# Reading a minibinder's interface with TsaE, one mutation at a time

The target is TsaE from Pseudomonadota, a bacterial protein that helps make the tRNA modification threonylcarbamoyladenosine.

Target sequence: MSESLTINTNNLSDFKHTVELIATACSASVRIIFLSGELGAGKTEFARSWLRQRGIQGQIKSPSFSMVESYLDHDGQAIHHMDLYRINAVSEIRCLGLEDYIDDQLIIEWANKGIAELITCDLSITITPRGSDGRTLHLESKNNAVIEEIRNTLHHRSA

The site spans strand residues such as Val68, Ser70, Tyr71 and Leu72, and helical residues including Glu92, Cys95, Leu96, Asp100 and Tyr101. Loops contribute Gln57, Met67, Gly76, Arg86 and Gly97, among others. Facing this surface is a minibinder of 92 residues.

Starting binder sequence: QDGLSGAQRRRLEEIRARPEQKMERAIGMIQWLRLAPAFAERGLELMSRDEFVARAVRFFNEGGTPAEFGREILSQPDYRPLLDELEPLIFP

The two are predicted to dock like this:
């Protein structure tokens, strides 16, 4: 059974900081991350803030056209940012050669395109609008320790 | 990506190096998977997957987009009547 956590953010600055805290709370065991939400919900901004927390400097390009963009974190470990928006079926996902990416960190936008039939995520985030400028982040993981570490990290910041 | 050592940059280049243009080939394969069944349903045969993917990769290497490639294929004289009907299957 999955554990879950809901986090409310009030504006873009709050959102970015919250993502950095989530990323800080996540150990190397959180490799595969699914991002879901409507167009413009904040998936790409989530990925950018995560990559910044991991030490990526310089331009972070959206993988919407290229399908995948790859980086090295501050420890020299590979992170791949993938966007499945243009994918219509699981058979098409099979063309992407996931075996080249799944042993590294893999952040996947539009994961609701059927990739869950092929690989299991360590953390799933659904982003929805909240009020005029905010977002709600719904986090799920089959590993309760992941959710608890995130919860503890967020609670410590607020204290 | 800024801030990398020489060794890290070489490693990143290796990671990003896509033998035989892997993502371009993937997009070509996806486009073929969408169009080939639609052609077969209408009693037509689209070119082989290997030929189609090779053309796609060449087209992308020359600066073309996936959407332009799909329209180029459907604009061939033999396929022109299908263009409006199959437009939704073009990889954007």
């Amino acid at each position: 059974m999955s554990e879950s956590l809901t986090i409310n953010t009030n504006n873009l600055s709050d959102f970015k900081h919250t993502v950095e805290l989530i990323a800080t709370a996540c150990s190397a065991s959180v490799r595969i991350i699914f991002l879901s939400g409507e167009l413009g919900a904040g998936k790409t901004e989530f990925a950018r803030s995560w990559l910044r927390q991991r030490g990526i400097q310089g331009q972070i390009k959206s993988p919407s056209f290229s399908m995948v963009e790859s980086y090295l974190d501050h420890d020299g470990q590979a992170i791949h940012h993938m966007d499945l928006y243009r994918i219509n079926a699981v058979s098409e996902i099979r063309c992407l050669g996931l075996e080249d990416y799944i042993d590294d960190q893999l952040i996947i936008e539009w994961a609701n395109k059927g990739i869950a039939e092929l690989i299991t995520c360590d953390l799933s985030i659904t982003i929805t609008p909240r009020g005029s400028d905010g977002r709600t982040l719904h986090l799920e993981s089959k590993n309760n320790a992941v959710i608890e570490e995130i919860r503890n990290t967020l609670h410590h910041r607020s204290a | 990506q800024d801030g990398l050592s020489g060794a890290q940059r070489r490693r990143l280049e290796e990671i990003r190096a896509r033998p035989e243009q892997k993502m371009e080939r993937a997009i070509g394969m996806i486009q073929w998977l969408r169009l080939a069944p639609a052609f077969a349903e209408r009693g037509l045969e689209l070119m082989s997957r290997d030929e189609f993917v090779a053309r796609a990769v060449r087209f992308f290497n020359e600066g073309g987009t996936p959407a332009e490639f799909g329209r180029e294929i459907l604009s061939q004289p033999d396929y022109r009547p299908l263009l409006d009907e199959l437009e939704p299957l073009i990889f954007p």

Every structure and binding outcome here is a computer prediction rather than a measurement. Each mutant is compared with the incumbent, the best design so far, and its mutation is carried forward only if computed binding goes up.

## 1. Arginine 34 to tyrosine

Arg34, in the binder's first helix, forms a salt bridge with target Glu92, touches Asn88 and hydrogen-bonds to the backbone of Arg86. What happens with tyrosine in its place?

Result: Computed binding goes down sharply, and the mutant cannot be placed on the target with confidence. Tyrosine has no positive charge, so losing the salt bridge is a likely cause.

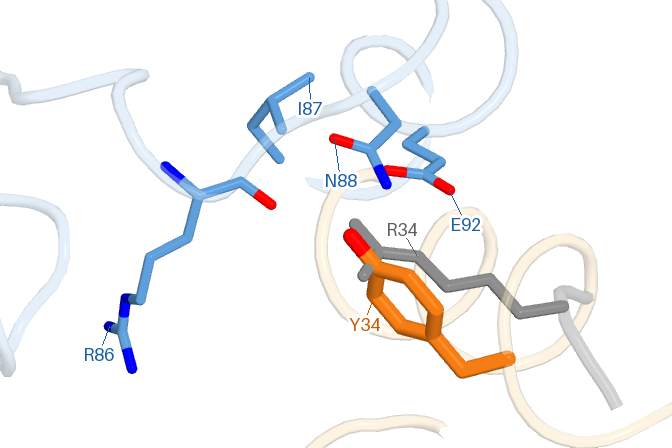
Arginine 34 to tyrosine, overlaid on the incumbent's pose, with the old side chain gray, the new one orange, and target Arg86, Ile87, Asn88 and Glu92 blue. Only one of the repeated predictions is pictured each time, with dashes for its possible hydrogen bonds; the text follows the consensus of the predictions, so the two can differ.

## 2. Arginine 11 to tyrosine

Earlier in that helix, Arg11 lies against target Leu72 and hydrogen-bonds to the backbone of Gly76. How does tyrosine fare here?

Result: Computed binding goes far down. Tyr11 still meets Leu72, but the bond to Gly76 disappears, as do those from binder Asp2 and Lys22 to the target backbone. Arginine's long reach probably matters, and new contacts elsewhere do not compensate.

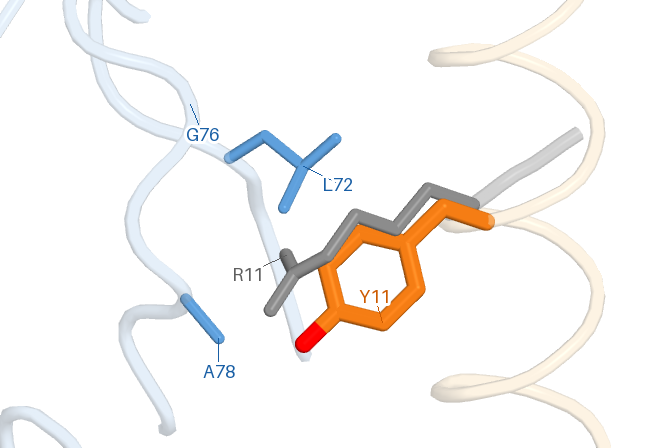
Arginine 11 to tyrosine, with target Leu72, Gly76 and Ala78.

## 3. Phenylalanine 91 to proline

Phe91, in the binder's C-terminal loop, rests against target Arg86. What does proline do to this tail?

Result: It sends computed binding steeply down. Pro91 makes no lasting target contact, neighboring Pro92 lets go of Arg86, and binder Met23 loses target Met67. Removing the aromatic ring while constraining the backbone plausibly dislodges the tail.

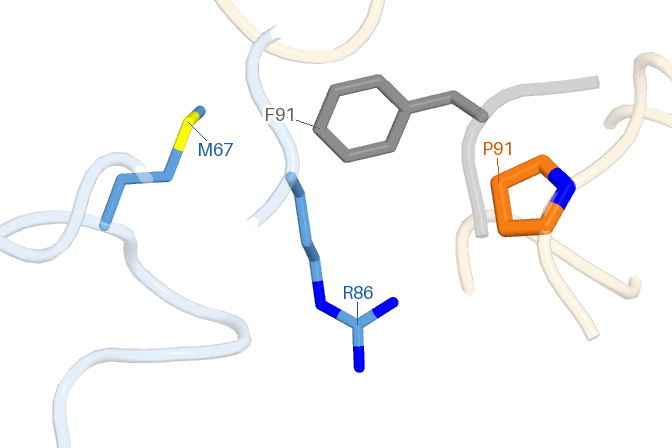
Phenylalanine 91 to proline, with target Met67 and Arg86.

## 4. Phenylalanine 91 to tyrosine

Tyrosine retains the ring that Phe91 sets against target Arg86 and adds a hydroxyl. Which way does the prediction move?

Result: Computed binding goes down, though less than with proline. Tyr91 still touches Arg86, but binder Pro92 loses its backbone hydrogen bond to that residue. Making room for the hydroxyl may shift the tail.

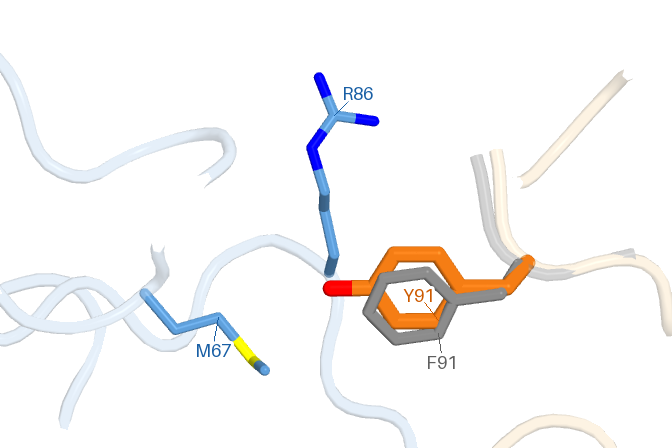
Phenylalanine 91 to tyrosine, beside target Met67 and Arg86.

## 5. Phenylalanine 91 to leucine

Leucine offers target Arg86 a branched hydrophobic group in place of Phe91's flat ring. Does the shape matter?

Result: Computed binding goes down a long way. Leu91 only grazes target Met67 and Arg86. Together, the substitutions here suggest that Arg86 favors an aromatic face, a common partner for arginine's flat, charged tip.

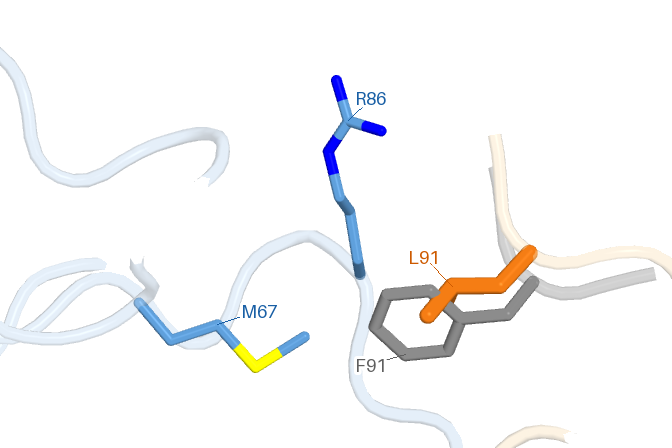
Phenylalanine 91 to leucine, near target Met67 and Arg86.

## 6. Arginine 34 to serine

Binder Arg34 reaches target Arg86, Asn88 and Glu92. What follows when it becomes a small, polar serine?

Result: Down goes computed binding, by a wide margin, and no reliable bound arrangement emerges. Serine can form hydrogen bonds, but it is uncharged and probably too short to span these partners.

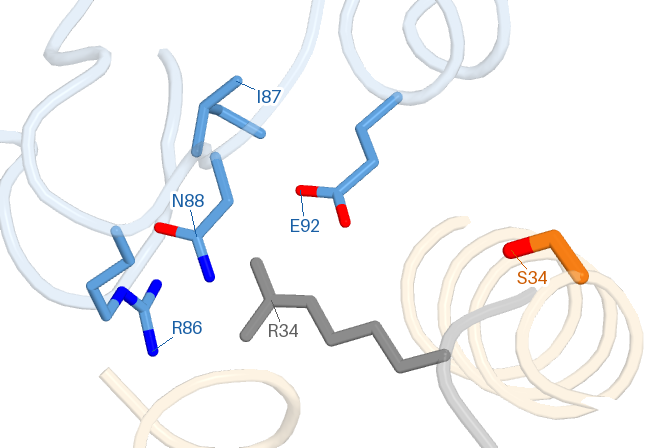
Arginine 34 to serine, overlaid on the incumbent's pose, with target Arg86, Ile87, Asn88 and Glu92.

## 7. Phenylalanine 39 to leucine

Phe39 sits in the binder's first helix without any persistent target contact. Does leucine make a difference?

Result: Computed binding stays about level, so Phe39 remains. Leu39 also stays clear of the target, and the binder's fold presumably accepts either hydrophobic side chain.

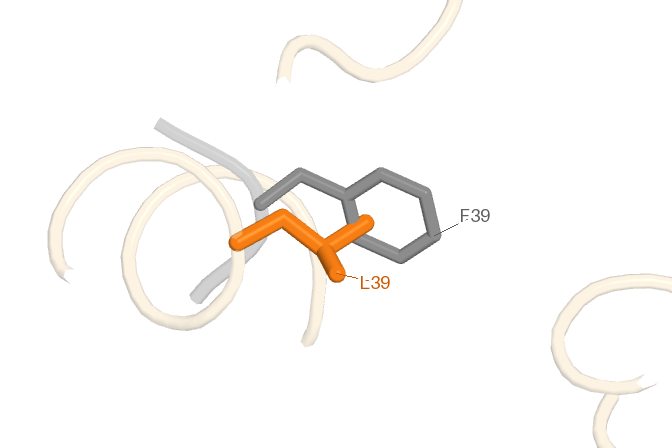
Phenylalanine 39 to leucine, with no target residue close enough to draw.

## 8. Threonine 65 to isoleucine

Thr65 lies in a binder loop and has no regular partner on the target. What should we expect from isoleucine?

Result: Computed binding goes down heavily, and the binder's placement becomes uncertain. Direct contacts do not explain this. Thr65 immediately precedes the third helix, so its hydroxyl may cap that helix, which isoleucine's side chain cannot do.

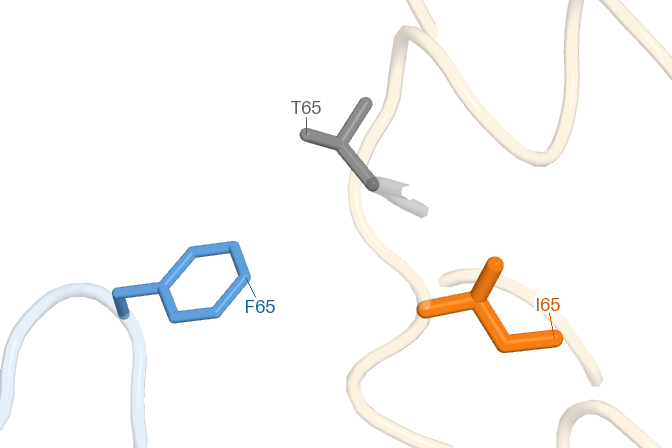
Threonine 65 to isoleucine, overlaid on the incumbent's pose, with target Phe65.

## 9. Aspartate 2 to leucine

Asp2, in the binder's opening loop, touches target Gln57 and Gly58 and shares a backbone-to-backbone hydrogen bond with Gln57. What comes of trading its charge for leucine?

Result: There is little change in computed binding, and the mutation is left behind. Leu2 makes the same contacts, probably because this interaction relies mainly on the backbone.

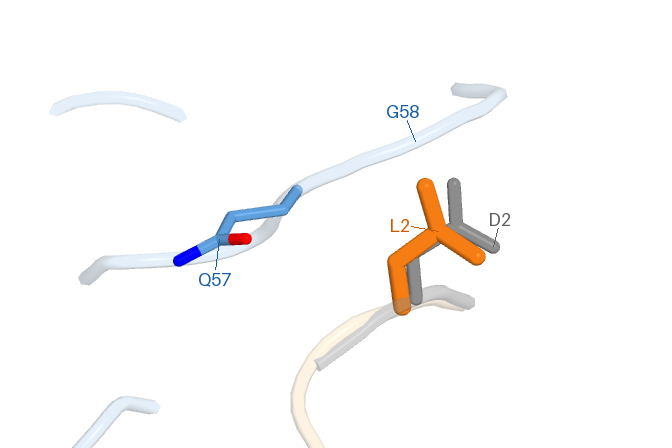
Aspartate 2 to leucine, with target Gln57 and Gly58.

## 10. Alanine 26 to serine

Ala26, in the binder's first helix, sits against target Cys95 and Leu96. How is serine's extra hydroxyl received?

Result: Computed binding goes down markedly. Ser26 keeps both neighbors and adds a hydrogen bond to the Cys95 backbone, while binder Lys22 loses its bond to target Gly97. The new bond may not repay the cost of stripping water from a hydroxyl in a nonpolar spot.

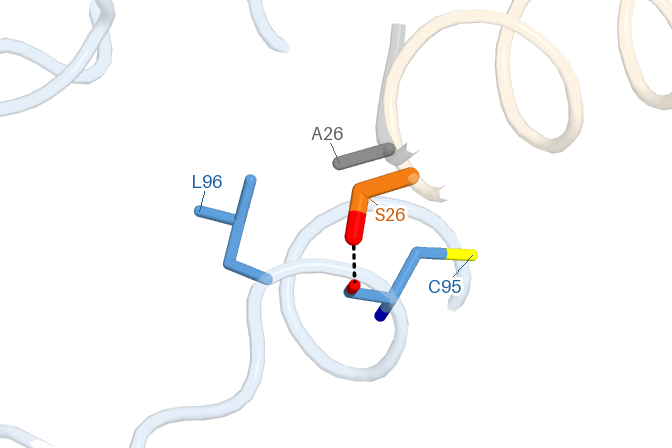
Alanine 26 to serine, with target Cys95 and Leu96.

## 11. Methionine 29 to leucine

One helical turn along, binder Met29 also touches target Cys95. How does leucine, of similar size, compare?

Result: It takes computed binding far down. Leu29 still reaches Cys95, but binder Ala26 no longer does. Branched leucine may hold the surfaces apart where flexible methionine lets them settle together.

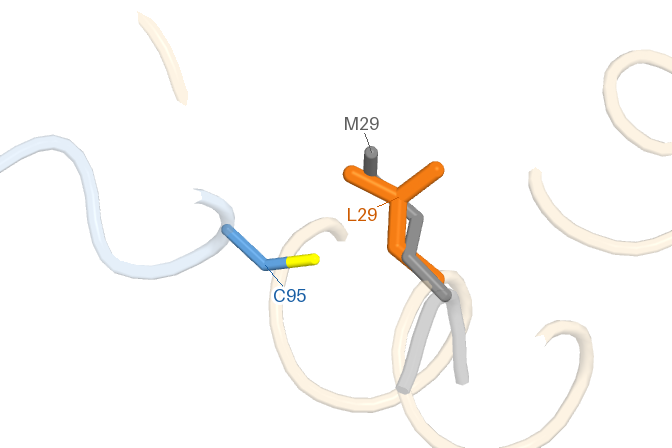
Methionine 29 to leucine, with target Cys95.

## 12. Glutamate 24 to lysine

Glu24, in the binder's first helix, makes no sustained contact with the target. What does reversing its charge with lysine do?

Result: Computed binding goes up, and this mutant replaces the starting design as the incumbent. The contacts do not say why: Lys24 finds no steady partner, and binder Lys22 loses its hydrogen bond to target Gly97. Positive charge might suit a site bearing Glu92 and Asp100 from a distance, or alter interactions within the binder.

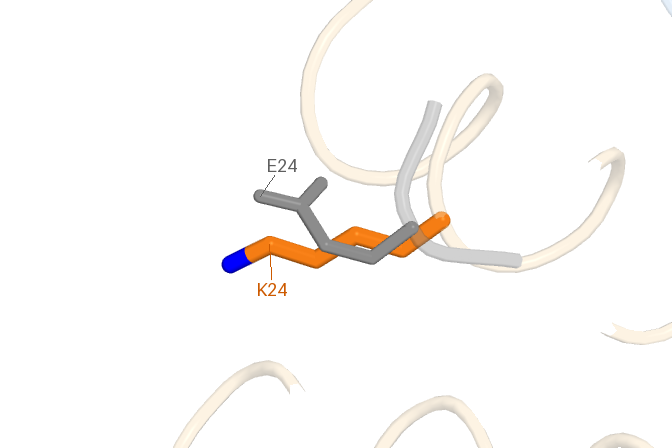
Glutamate 24 to lysine, with no target residue near enough to show.

## 13. Proline 19 to threonine

In the incumbent, now carrying Lys24, Pro19 of the first helix leans on target Tyr101. What changes with threonine?

Result: Computed binding goes up, and Thr19 joins Lys24 in the incumbent. It touches target Val68 and Tyr101 and hydrogen-bonds to the latter. Binder Lys22 gains contact with target Gly97 and Tyr101, and binder Met23 with Val68, although binder Asp2 loses its bond to Gln57. The gain plausibly comes from giving Tyr101 a polar partner, and perhaps from freeing the helix of proline.

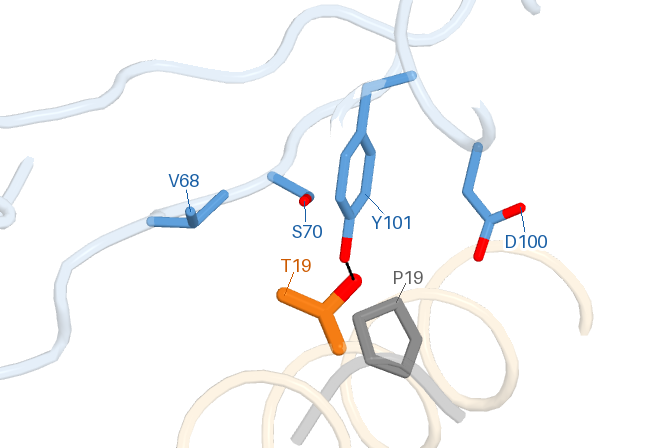
Proline 19 to threonine, with target Val68, Ser70, Asp100 and Tyr101.

## 14. Threonine 19 to histidine

Binder Thr19 touches target Val68 and hydrogen-bonds to Tyr101. Where does the larger histidine leave us?

Result: Computed binding holds roughly steady, so Thr19 stays. His19 keeps the bond to Tyr101 but loses Val68. Binder Arg18 gives up a salt bridge with target Asp100, while binder Asp2 and Lys22 regain their bonds to the target backbone. These changes may roughly cancel.

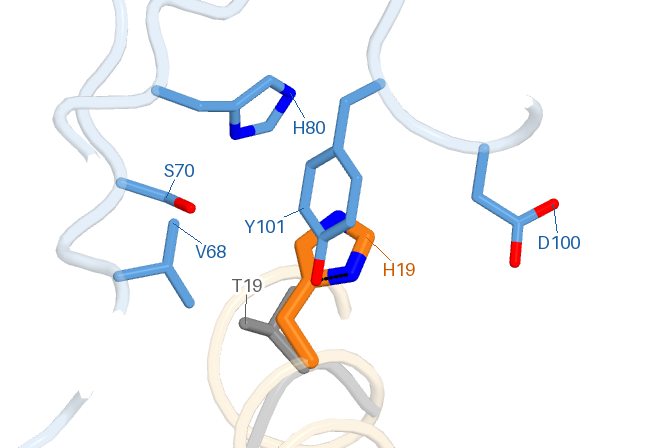
Threonine 19 to histidine, with target Val68, Ser70, His80, Asp100 and Tyr101.

## 15. Arginine 34 to asparagine

The incumbent's Arg34 still links target Glu92, Asn88 and the Arg86 backbone. How does asparagine's neutral amide perform?

Result: Computed binding goes down severely. Asn34 hydrogen-bonds to Glu92 but reaches neither Arg86 nor Asn88, and binder Pro92 no longer nestles against Arg86. A neutral hydrogen bond seems a poor substitute for arginine's charge and length.

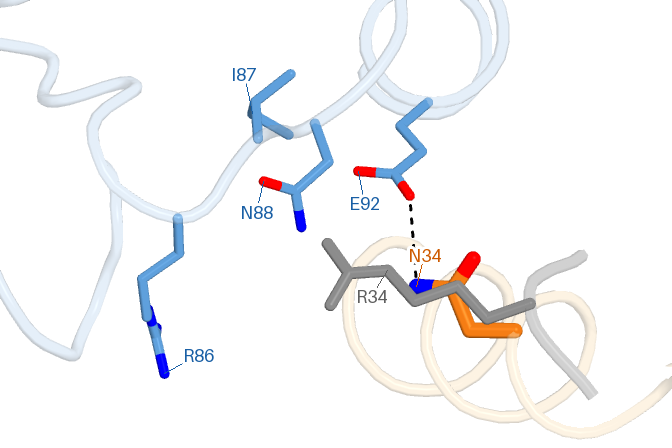
Arginine 34 to asparagine, with target Arg86, Ile87, Asn88 and Glu92.

## 16. Threonine 19 to aspartate

Aspartate puts a negative charge where binder Thr19 meets target Val68 and Tyr101. What is the effect?

Result: Computed binding is about the same, and Thr19 is retained. Asp19 keeps those contacts and hydrogen-bonds to both Tyr101 and Ser70 of the target. Binder Lys22 regains its bond to Gly97, but losing the salt bridge from binder Arg18 to target Asp100 may offset the additions. Threonine, histidine and aspartate all bond to Tyr101, which could explain their similar outcomes.

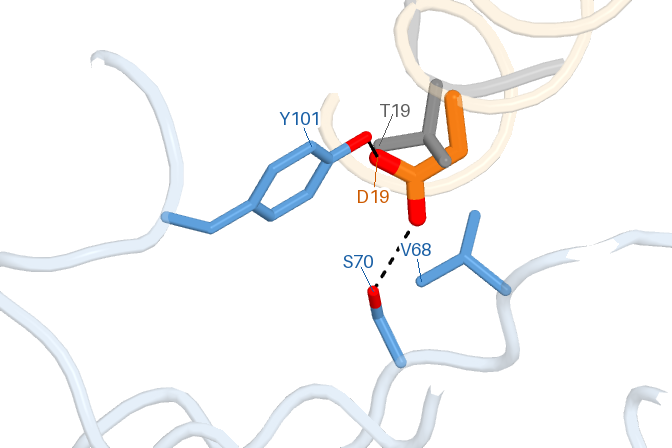
Threonine 19 to aspartate, with target Val68, Ser70 and Tyr101.

## 17. Arginine 34 to tyrosine

With Thr19 and Lys24 in the binder, tyrosine again replaces the arginine that engages target Arg86, Asn88 and Glu92. Does the context change the answer?

Result: Computed binding again goes far down. This time Tyr34 is modelled touching and hydrogen-bonding to Glu92, but binder Pro92 releases Arg86, and binder Arg18 loses target Asp100. As with serine and asparagine, the likely problem is the absence of a long, positive side chain.

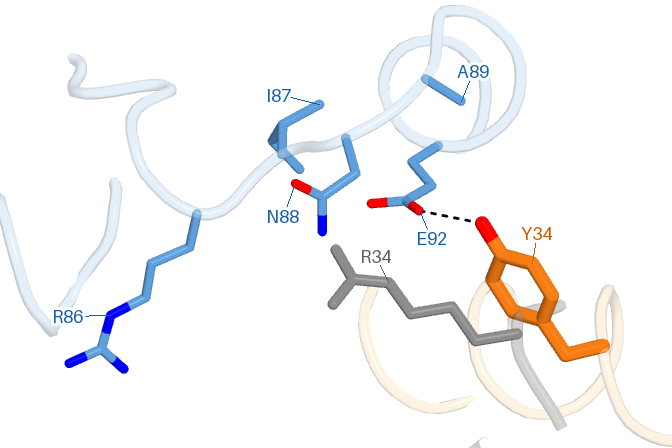
Arginine 34 to tyrosine, with target Arg86, Ile87, Asn88, Ala89 and Glu92.

## What TsaE wants from a binder

The best design carries glutamate 24 to lysine and proline 19 to threonine. Its computed binding is far above the starting design's, and its interface is predicted with confidence.

Final binder sequence: QDGLSGAQRRRLEEIRARTEQKMKRAIGMIQWLRLAPAFAERGLELMSRDEFVARAVRFFNEGGTPAEFGREILSQPDYRPLLDELEPLIFP

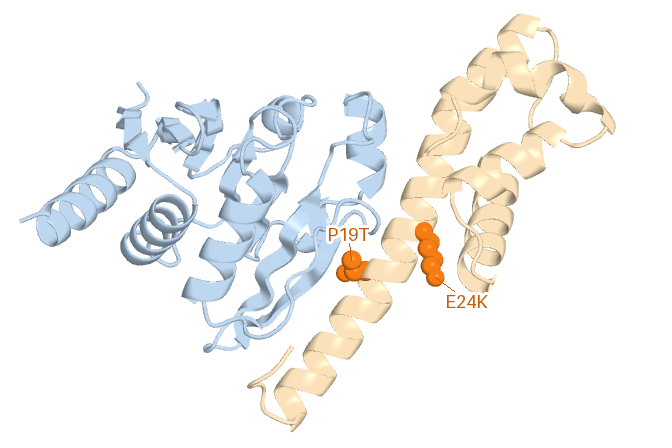
The whole final complex, with the target pale blue, the binder pale orange, and the changed side chains Thr19 and Lys24 as orange spheres.

The predictions favor a long helix with arginines at positions 11 and 34. Arg11 reaches the backbone of target Gly76, while Arg34 pairs with target Glu92 and bonds to the Arg86 backbone. Between them, the target patch at Cys95 and Leu96 prefers small, nonpolar Ala26, with flexible Met29 alongside. Binder Leu12, Arg16, Arg18, Lys22, Met23 and Ile30 also line the interface, though their preferences are untested.

At binder position 19, the predictions favor a polar residue that can hydrogen-bond to target Tyr101. They prefer lysine to glutamate at 24, and phenylalanine at 91 against target Arg86. Positions 2 and 39 accept leucine with little effect.

The changes to avoid, on these predictions, are neutral residues at 34, tyrosine at 11, a hydroxyl at 26, leucine at 29 and loss of the aromatic ring at 91. Binder Thr65 is also best kept, despite having no steady target contact. A new hydrogen bond does not by itself raise computed binding, so each one needs weighing against what the rest of the interface gives up.